The target is an RNA-binding protein from Bacteroidales, possibly a single domain of it. Its binding site combines a helical surface, bearing both hydrophobic and charged side chains, with a neighbouring stretch of β-strand.

Target sequence: MRRKNTEQIGDIIMQFLRSEGLETPLNQYRLIEAWKDVLGQDIGKYTGEMFIKNQTLHVQIKSSVLKQDLMMSRSNIIKRLNEYVKANVITEIIFH

Starting design, a 63-residue minibinder: MSPEDREMKELLIAAIIVEAIRLRRAGMSLLDAIEEAKAKYGGDELTDDEVAILARQVKHWSQ

A model of the two together, with the target as the first chain:
């Protein structure tokens, strides 16, 4: 056995994803799903619609005070989300 | 859920997104494209939250 099965499957999956153009959609989905994990469970009750377009994460935040606090931490949030995914998925966040 | 199950679900969702975008560009409505792509890849067990995420990605990438 050359490597653990998980590493071998991961390599095959990554090669397939690149050949099918799936790597970017996968990483974008993982980043959006990571929002609560990175920001904390309580963020979910203040978070509305989320989507990624043009390397920008769009996030609806239902509280003006929280929105301002998150805007001040924007760079740190970008870094943490990208680190979670292990890819440079977004370069900007827009809060709505 | 096991790490393998999570990875397979994430791959499934990515495949559904790509297929639904293709169907949208071929003229299918947003709802029909998502349902057809889900049927193709067996996405019946996705949660409402997972479907909402993929639908928003399909909408914004296929505009």
């Amino acid at each position: 056995m050359r490597r653990k099965n998980t590493e071998q499957i991961g390599d095959i999956i990554m090669q397939f994803l690149r050949s099918e153009g799936l790597e970017t959609p996968l990483n974008q989905y993982r980043l959006i799903e990571a929002w609560k994990d990175v920001l904390g469970q309580d963020i979910g009750k203040y978070t509305g619609e989320m989507f990624i377009k043009n390397q920008t994460l769009h996030v609806q935040i239902k509280s003006s005070v929280l929105k301002q606090d998150l805007m001040m931490s924007r760079s740190n949030i970008i870094k943490r989300l990208n680190e979670y995914v292990k890819a440079n998925v977004i370069t900007e966040i827009i809060f709505h | 859920m096991s790490p393998e199950d999570r990875e397979m679900k994430e791959l499934l969702i990515a495949a559904i997104i790509v297929e639904a975008i293709r169907l949208r560009r071929a003229g299918m409505s947003l709802l029909d494209a998502i349902e057809e792509a889900k049927a193709k890849y067996g996405g019946d067990e996705l949660t409402d939250d997972e479907v909402a995420i993929l639908a928003r990605q399909v909408k914004h990438w296929s505009q």

The binder's first and third helices face the site. All structures and outcomes here are computed rather than measured, and real binding may differ.

## Variant 1

The edits are Glu4 to Asp, Arg6 to Glu and Glu10 to Trp. Glu4 and Arg6 graze target Thr6 and Tyr84, respectively; Glu10, in helix 1, lies against target Tyr29 and forms a salt bridge with Arg30. A large loss is predicted, with no reliable binding pose. Removing the salt bridge may contribute.

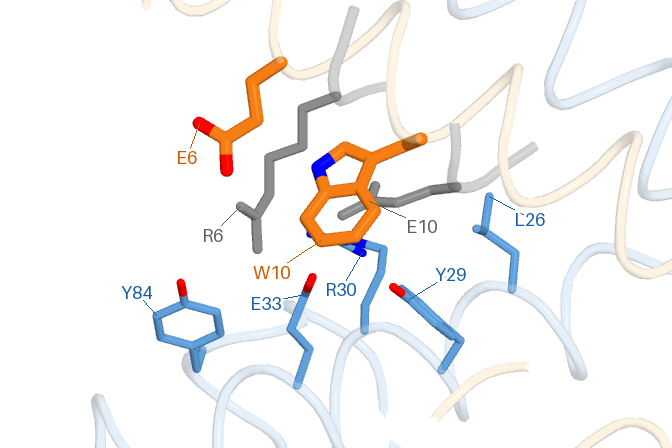
Glu10 to Trp and Arg6 to Glu near target Tyr29, Arg30 and Tyr84, with old side chains gray, new ones orange and target residues blue. These views use one predicted model apiece and draw its polar contacts as dashes; the text goes by what most predictions agree on, which may be fewer bonds.

## Variant 2

This variant combines Ile13 to Leu, His60 to Arg and Trp61 to Ser. The original residues respectively touch target Tyr29, rest on Phe51 and hydrogen-bond to Gln28. The combination is predicted to be strongly deleterious, and its placement is uncertain. Disturbed packing on either aromatic ring could be responsible.

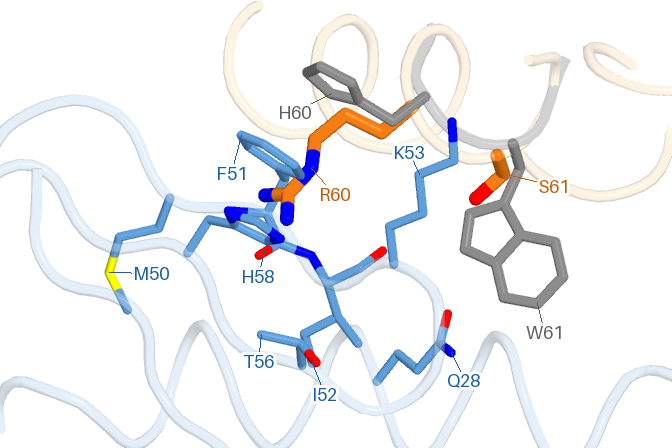
His60 to Arg and Trp61 to Ser near target Gln28 and Phe51.

## Variant 3

Ile13 to Leu, beside target Tyr29, now accompanies Gln57 to Phe. Gln57, in helix 3, contacts target Ile32, Phe51 and Ile52, and hydrogen-bonds to Gln28 and the Ile52 backbone. Predicted affinity is far lower, with no dependable pose. Phenylalanine cannot supply those hydrogen bonds, a plausible cause.

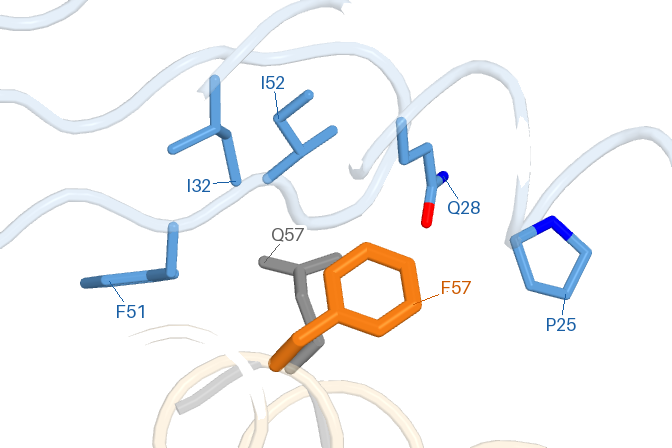
Gln57 to Phe among target Gln28, Ile32, Phe51 and Ile52.

## Variant 4

The edits are Ala15 to Lys, where alanine skims target Leu22, and Arg56 to Ala, where arginine lies against target Glu49. The result is a large predicted gain, and both edits enter the running best.

Lys15 packs against Leu22, presumably through its aliphatic stem, and Ala56 still touches Glu49. Binder Lys59 gains a salt bridge and His60 a hydrogen bond to Glu49, while Ile53 reaches target Glu33. Removing the bulky arginine may let helix 3 settle against the strand, although neither edit is tested alone.

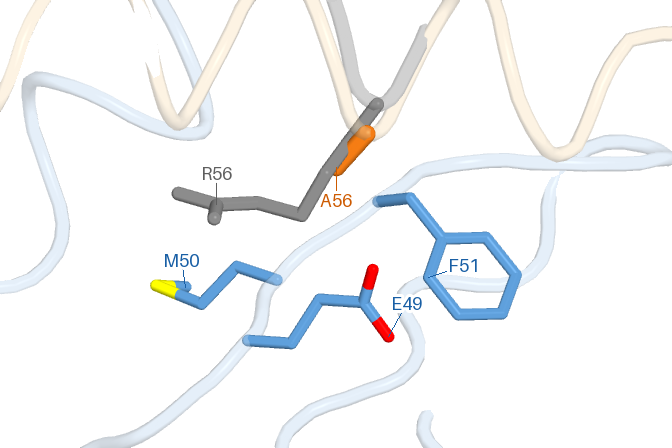
Arg56 to Ala beside target Glu49, Met50 and Phe51.

## Variant 5

Val18 to Arg changes a contact with target Leu22 and Pro25, Ala56 to Lys one with Glu49, and Gln57 to His the link to Gln28 and Ile52. Together they are predicted to be strongly deleterious, leaving the pose unresolved. Long, charged side chains may fit poorly at 18 and 56, and histidine may miss glutamine's partners.

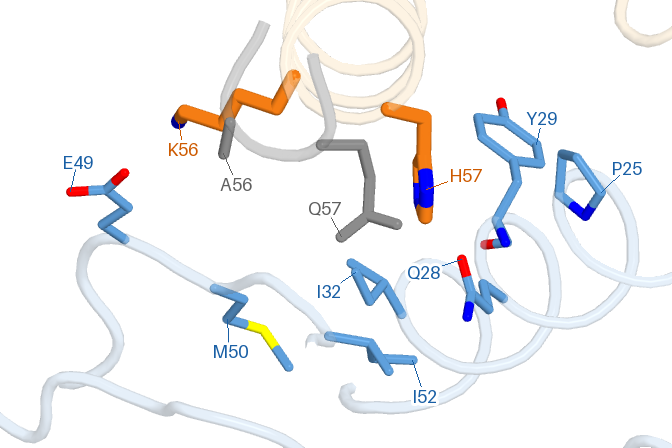
Gln57 to His and Ala56 to Lys near target Gln28, Glu49 and Ile52.

## Variant 6

The edits are Ile17 to Leu, Ala56 to Glu and Lys59 to Gln. Ile17 brushes target Pro25, while Ala56 touches Glu49 and Lys59 pairs with its charge. Predicted affinity falls sharply, and no reliable pose emerges. Adding an acid beside Glu49 while removing its positive partner is probably unfavourable.

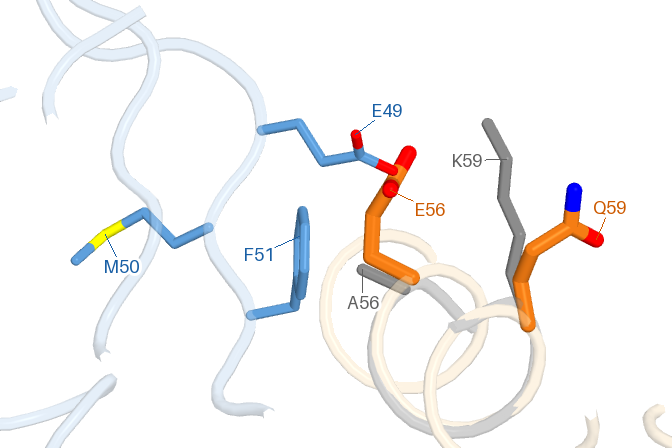
Ala56 to Glu and Lys59 to Gln beside target Glu49.

## Variant 7

This variant carries Lys15 to Asn, Glu50 to Leu and Gln63 to Trp. Lys15 rests on target Leu22, Glu50 grazes Tyr29 and Glu33, and the Gln63 backbone hydrogen-bonds to Lys53. A large loss is predicted.

Asn15 still meets Leu22 and Leu50 packs against Tyr29, but Trp63 makes no lasting contact. The binder shifts, losing the Lys59 and His60 bonds to Glu49 and the Ile53 contact with Glu33, which likely outweighs the new packing.

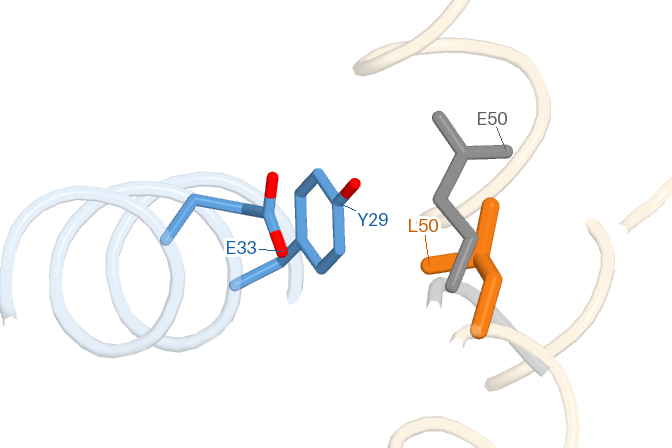
Glu50 to Leu near target Tyr29 and Glu33.

## Variant 8

Leu11 to Asn alters a residue now lightly touching target Leu17, Leu22 and Leu26, and Lys59 to Arg alters the partner of Glu49. Predicted affinity is lower. Arg59 keeps the salt bridge, but Asn11 only grazes Leu26, and binder Glu50 lies near the like-charged target Glu33. A polar amide probably suits the leucine patch poorly.

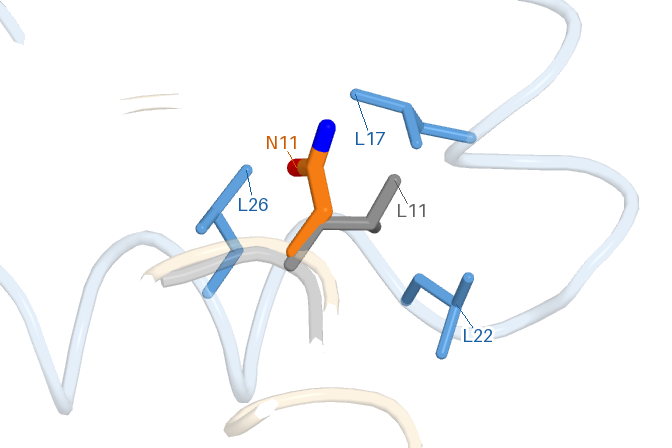
Leu11 to Asn facing target Leu17, Leu22 and Leu26.

## Variant 9

The edits are Glu10 to Gln, Glu50 to Tyr and Gln57 to Leu. Glu10 pairs with target Arg30, Glu50 skims Tyr29 and Glu33, and Gln57 bonds to Gln28 and Ile52. The set is predicted to be strongly deleterious, with no trustworthy placement. It plausibly suffers from removing polar anchors on both helices.

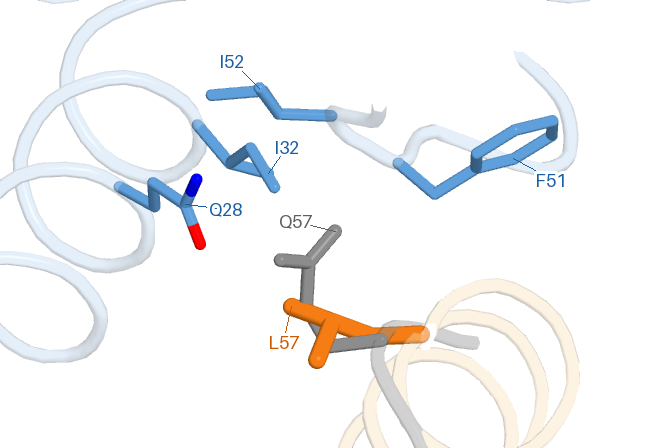
Gln57 to Leu among target Gln28, Ile32, Phe51 and Ile52.

## Variant 10

Ile13 to Val shortens the residue against target Tyr29, and His60 to Asn replaces the ring that touches Phe51 and bonds to Glu49. The predicted loss is large and the pose uncertain. The smaller side chains may leave both aromatic residues poorly covered.

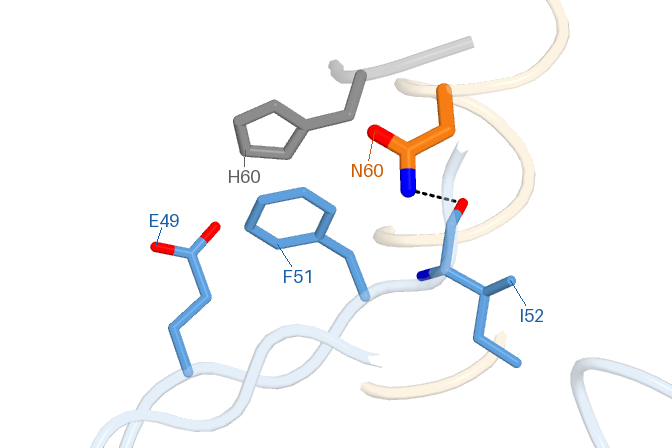
His60 to Asn near target Glu49 and Phe51.

## Variant 11

Ile17 to Val and Ser62 to Gly trim residues that merely brush target Pro25 and Lys53, respectively. This pair is predicted to be deleterious. Neither replacement keeps a steady contact, though such faint interactions do not clearly explain the loss.

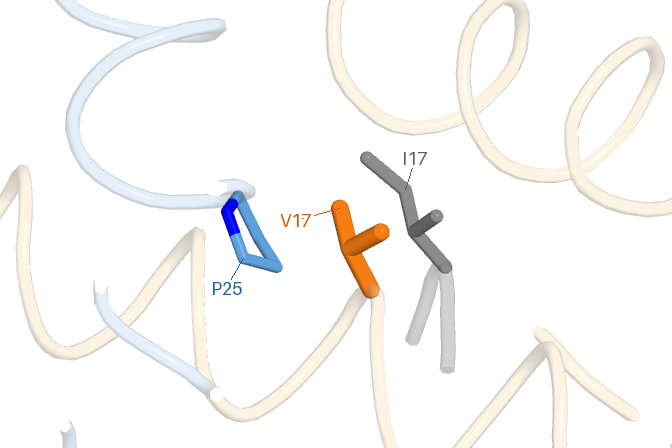
Ile17 to Val beside target Pro25.

## Variant 12

The edits are Glu10 to Tyr, Ile53 to Ser and Gln57 to Met. Glu10 pairs with target Arg30, Ile53 covers Tyr29, Ile32 and Glu33, and Gln57 bonds to Gln28 and Ile52. Predicted affinity is much lower, without a dependable pose. Lost polar bonds and reduced hydrophobic cover could each contribute.

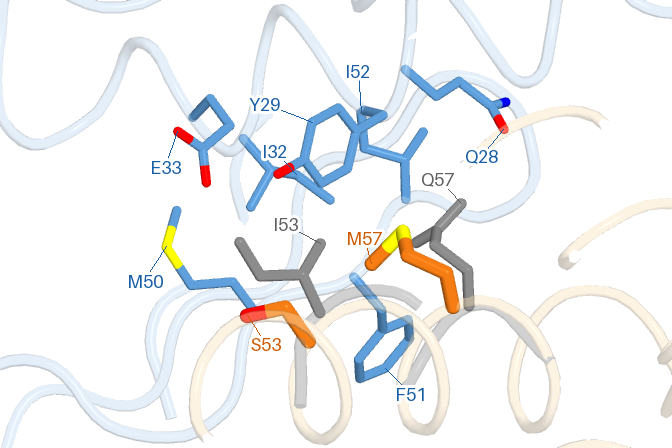
Gln57 to Met and Ile53 to Ser near target Gln28, Tyr29, Ile32 and Ile52.

## Variant 13

Ala56 to Asp, His60 to Tyr and Gln63 to Ser all face the target strand. Ala56 touches Glu49, His60 meets Glu49 and Phe51, and the Gln63 backbone bonds to Lys53. A large predicted loss follows.

Tyr60 preserves the hydrogen bond and ring packing, but Ser63 only grazes Lys53, and Asp56 places a negative charge beside Glu49. That repulsion is a likely contributor.

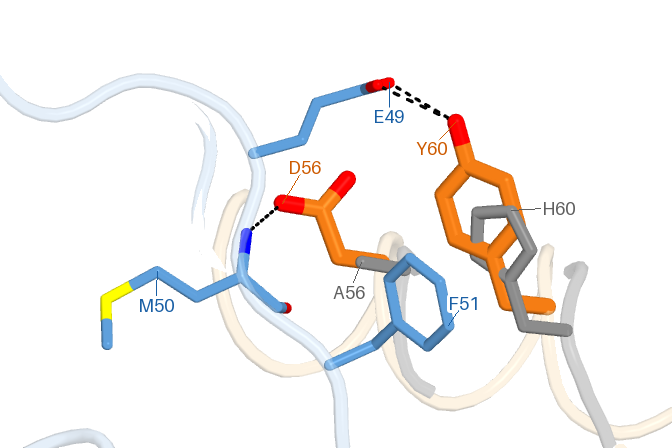
His60 to Tyr and Ala56 to Asp near target Glu49 and Phe51.

## Variant 14

This variant joins Ile13 to Met, Gln57 to Tyr and Gln63 to Glu. The original residues respectively contact target Tyr29, bridge Gln28 and Ile52, and bond through the backbone to Lys53. It is predicted to be strongly deleterious, with no reliable pose. Tyrosine may be too bulky for glutamine's niche.

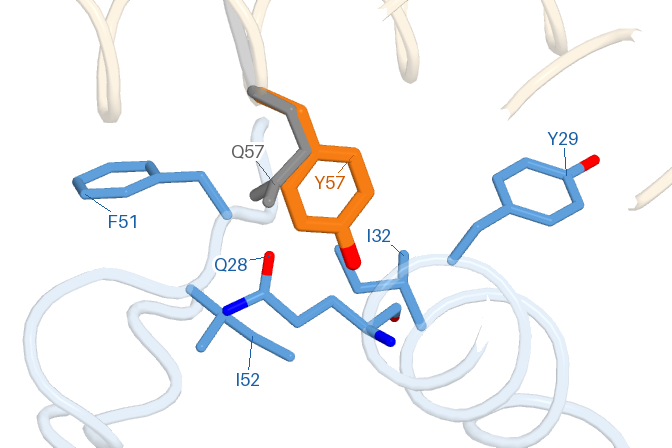
Gln57 to Tyr among target Gln28, Ile32, Phe51 and Ile52.

## Variant 15

The edits are Asp5 to Glu, Leu11 to Ile and Trp61 to Asp. In the running best, neither Asp5 nor Trp61 steadily contacts the target, and Leu11 only skims Leu17, Leu22 and Leu26. The combination is predicted to be beneficial and becomes the running best.

Ile11 packs against Leu17 and Leu26, while Glu5 and Asp61 make no lasting contact. A closer hydrophobic fit is the likeliest explanation, though indirect effects of the other edits remain possible.

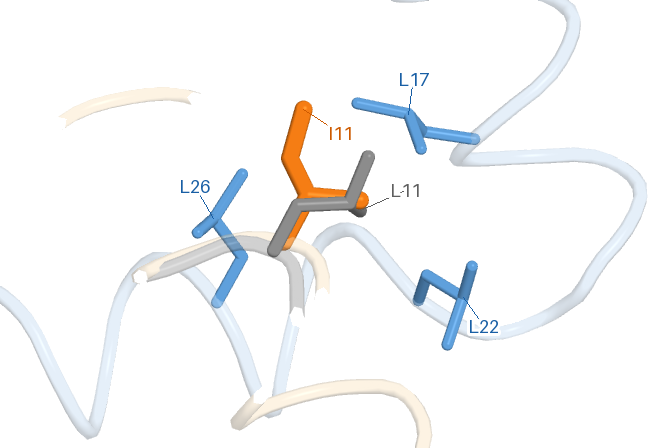
Leu11 to Ile facing target Leu17, Leu22 and Leu26.

## Variant 16

Glu50 to Asp, Ala56 to Asp and Gln57 to Arg all lie in helix 3. Glu50 grazes target Tyr29 and Glu33, Ala56 touches Glu49, and Gln57 bonds to Gln28 and Ile52. Predicted affinity drops steeply, and the pose is unresolved. Repulsion from Glu49 and arginine's extra length may both matter.

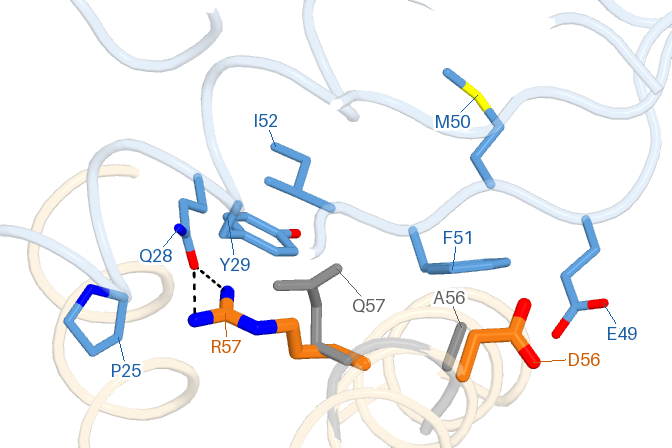
Gln57 to Arg and Ala56 to Asp near target Gln28, Glu49 and Ile52.

## The overall best design

Variant 15 is the overall best, carrying Asp5 to Glu, Leu11 to Ile, Ala15 to Lys, Arg56 to Ala and Trp61 to Asp. Its predicted affinity is far higher than the starting design's, and its interface is modelled with confidence.

Final sequence: MSPEEREMKEILIAKIIVEAIRLRRAGMSLLDAIEEAKAKYGGDELTDDEVAILAAQVKHDSQ

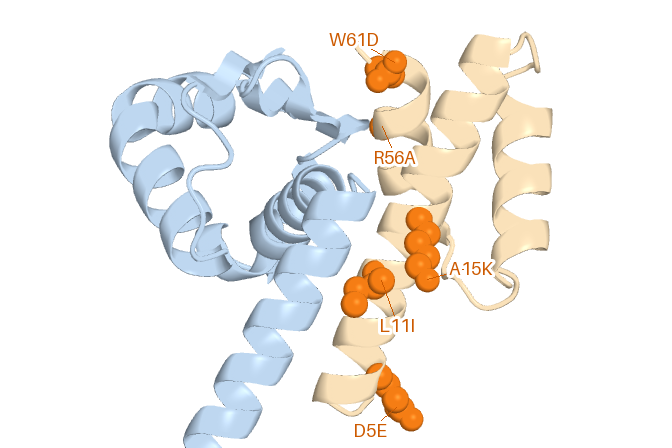
The final complex, with the target pale blue, the binder pale orange and side chains that differ from the start as orange spheres.

On helix 1, the predictions favour nonpolar packing: Ile11 on target Leu17 and Leu26, Ile13 on Tyr29, and Ala14, Val18 and the Lys15 stem across Leu22, Pro25 and Leu26. An acid at binder position 10 complements target Arg30.

On helix 3, they favour hydrophobic Ile53 over target Tyr29 and Ile32, and Gln57 bonded to Gln28 and the Ile52 backbone. Target Glu49 appears best served by a small, uncharged residue at 56, a positive charge at 59, and a hydrogen-bonding ring at 60 that also covers Phe51.

The predictions disfavour a polar residue at 11, long or acidic side chains at 56, and replacement of Glu10, Ile13 or Gln57. Because every variant combines edits, these preferences for individual positions remain inferences.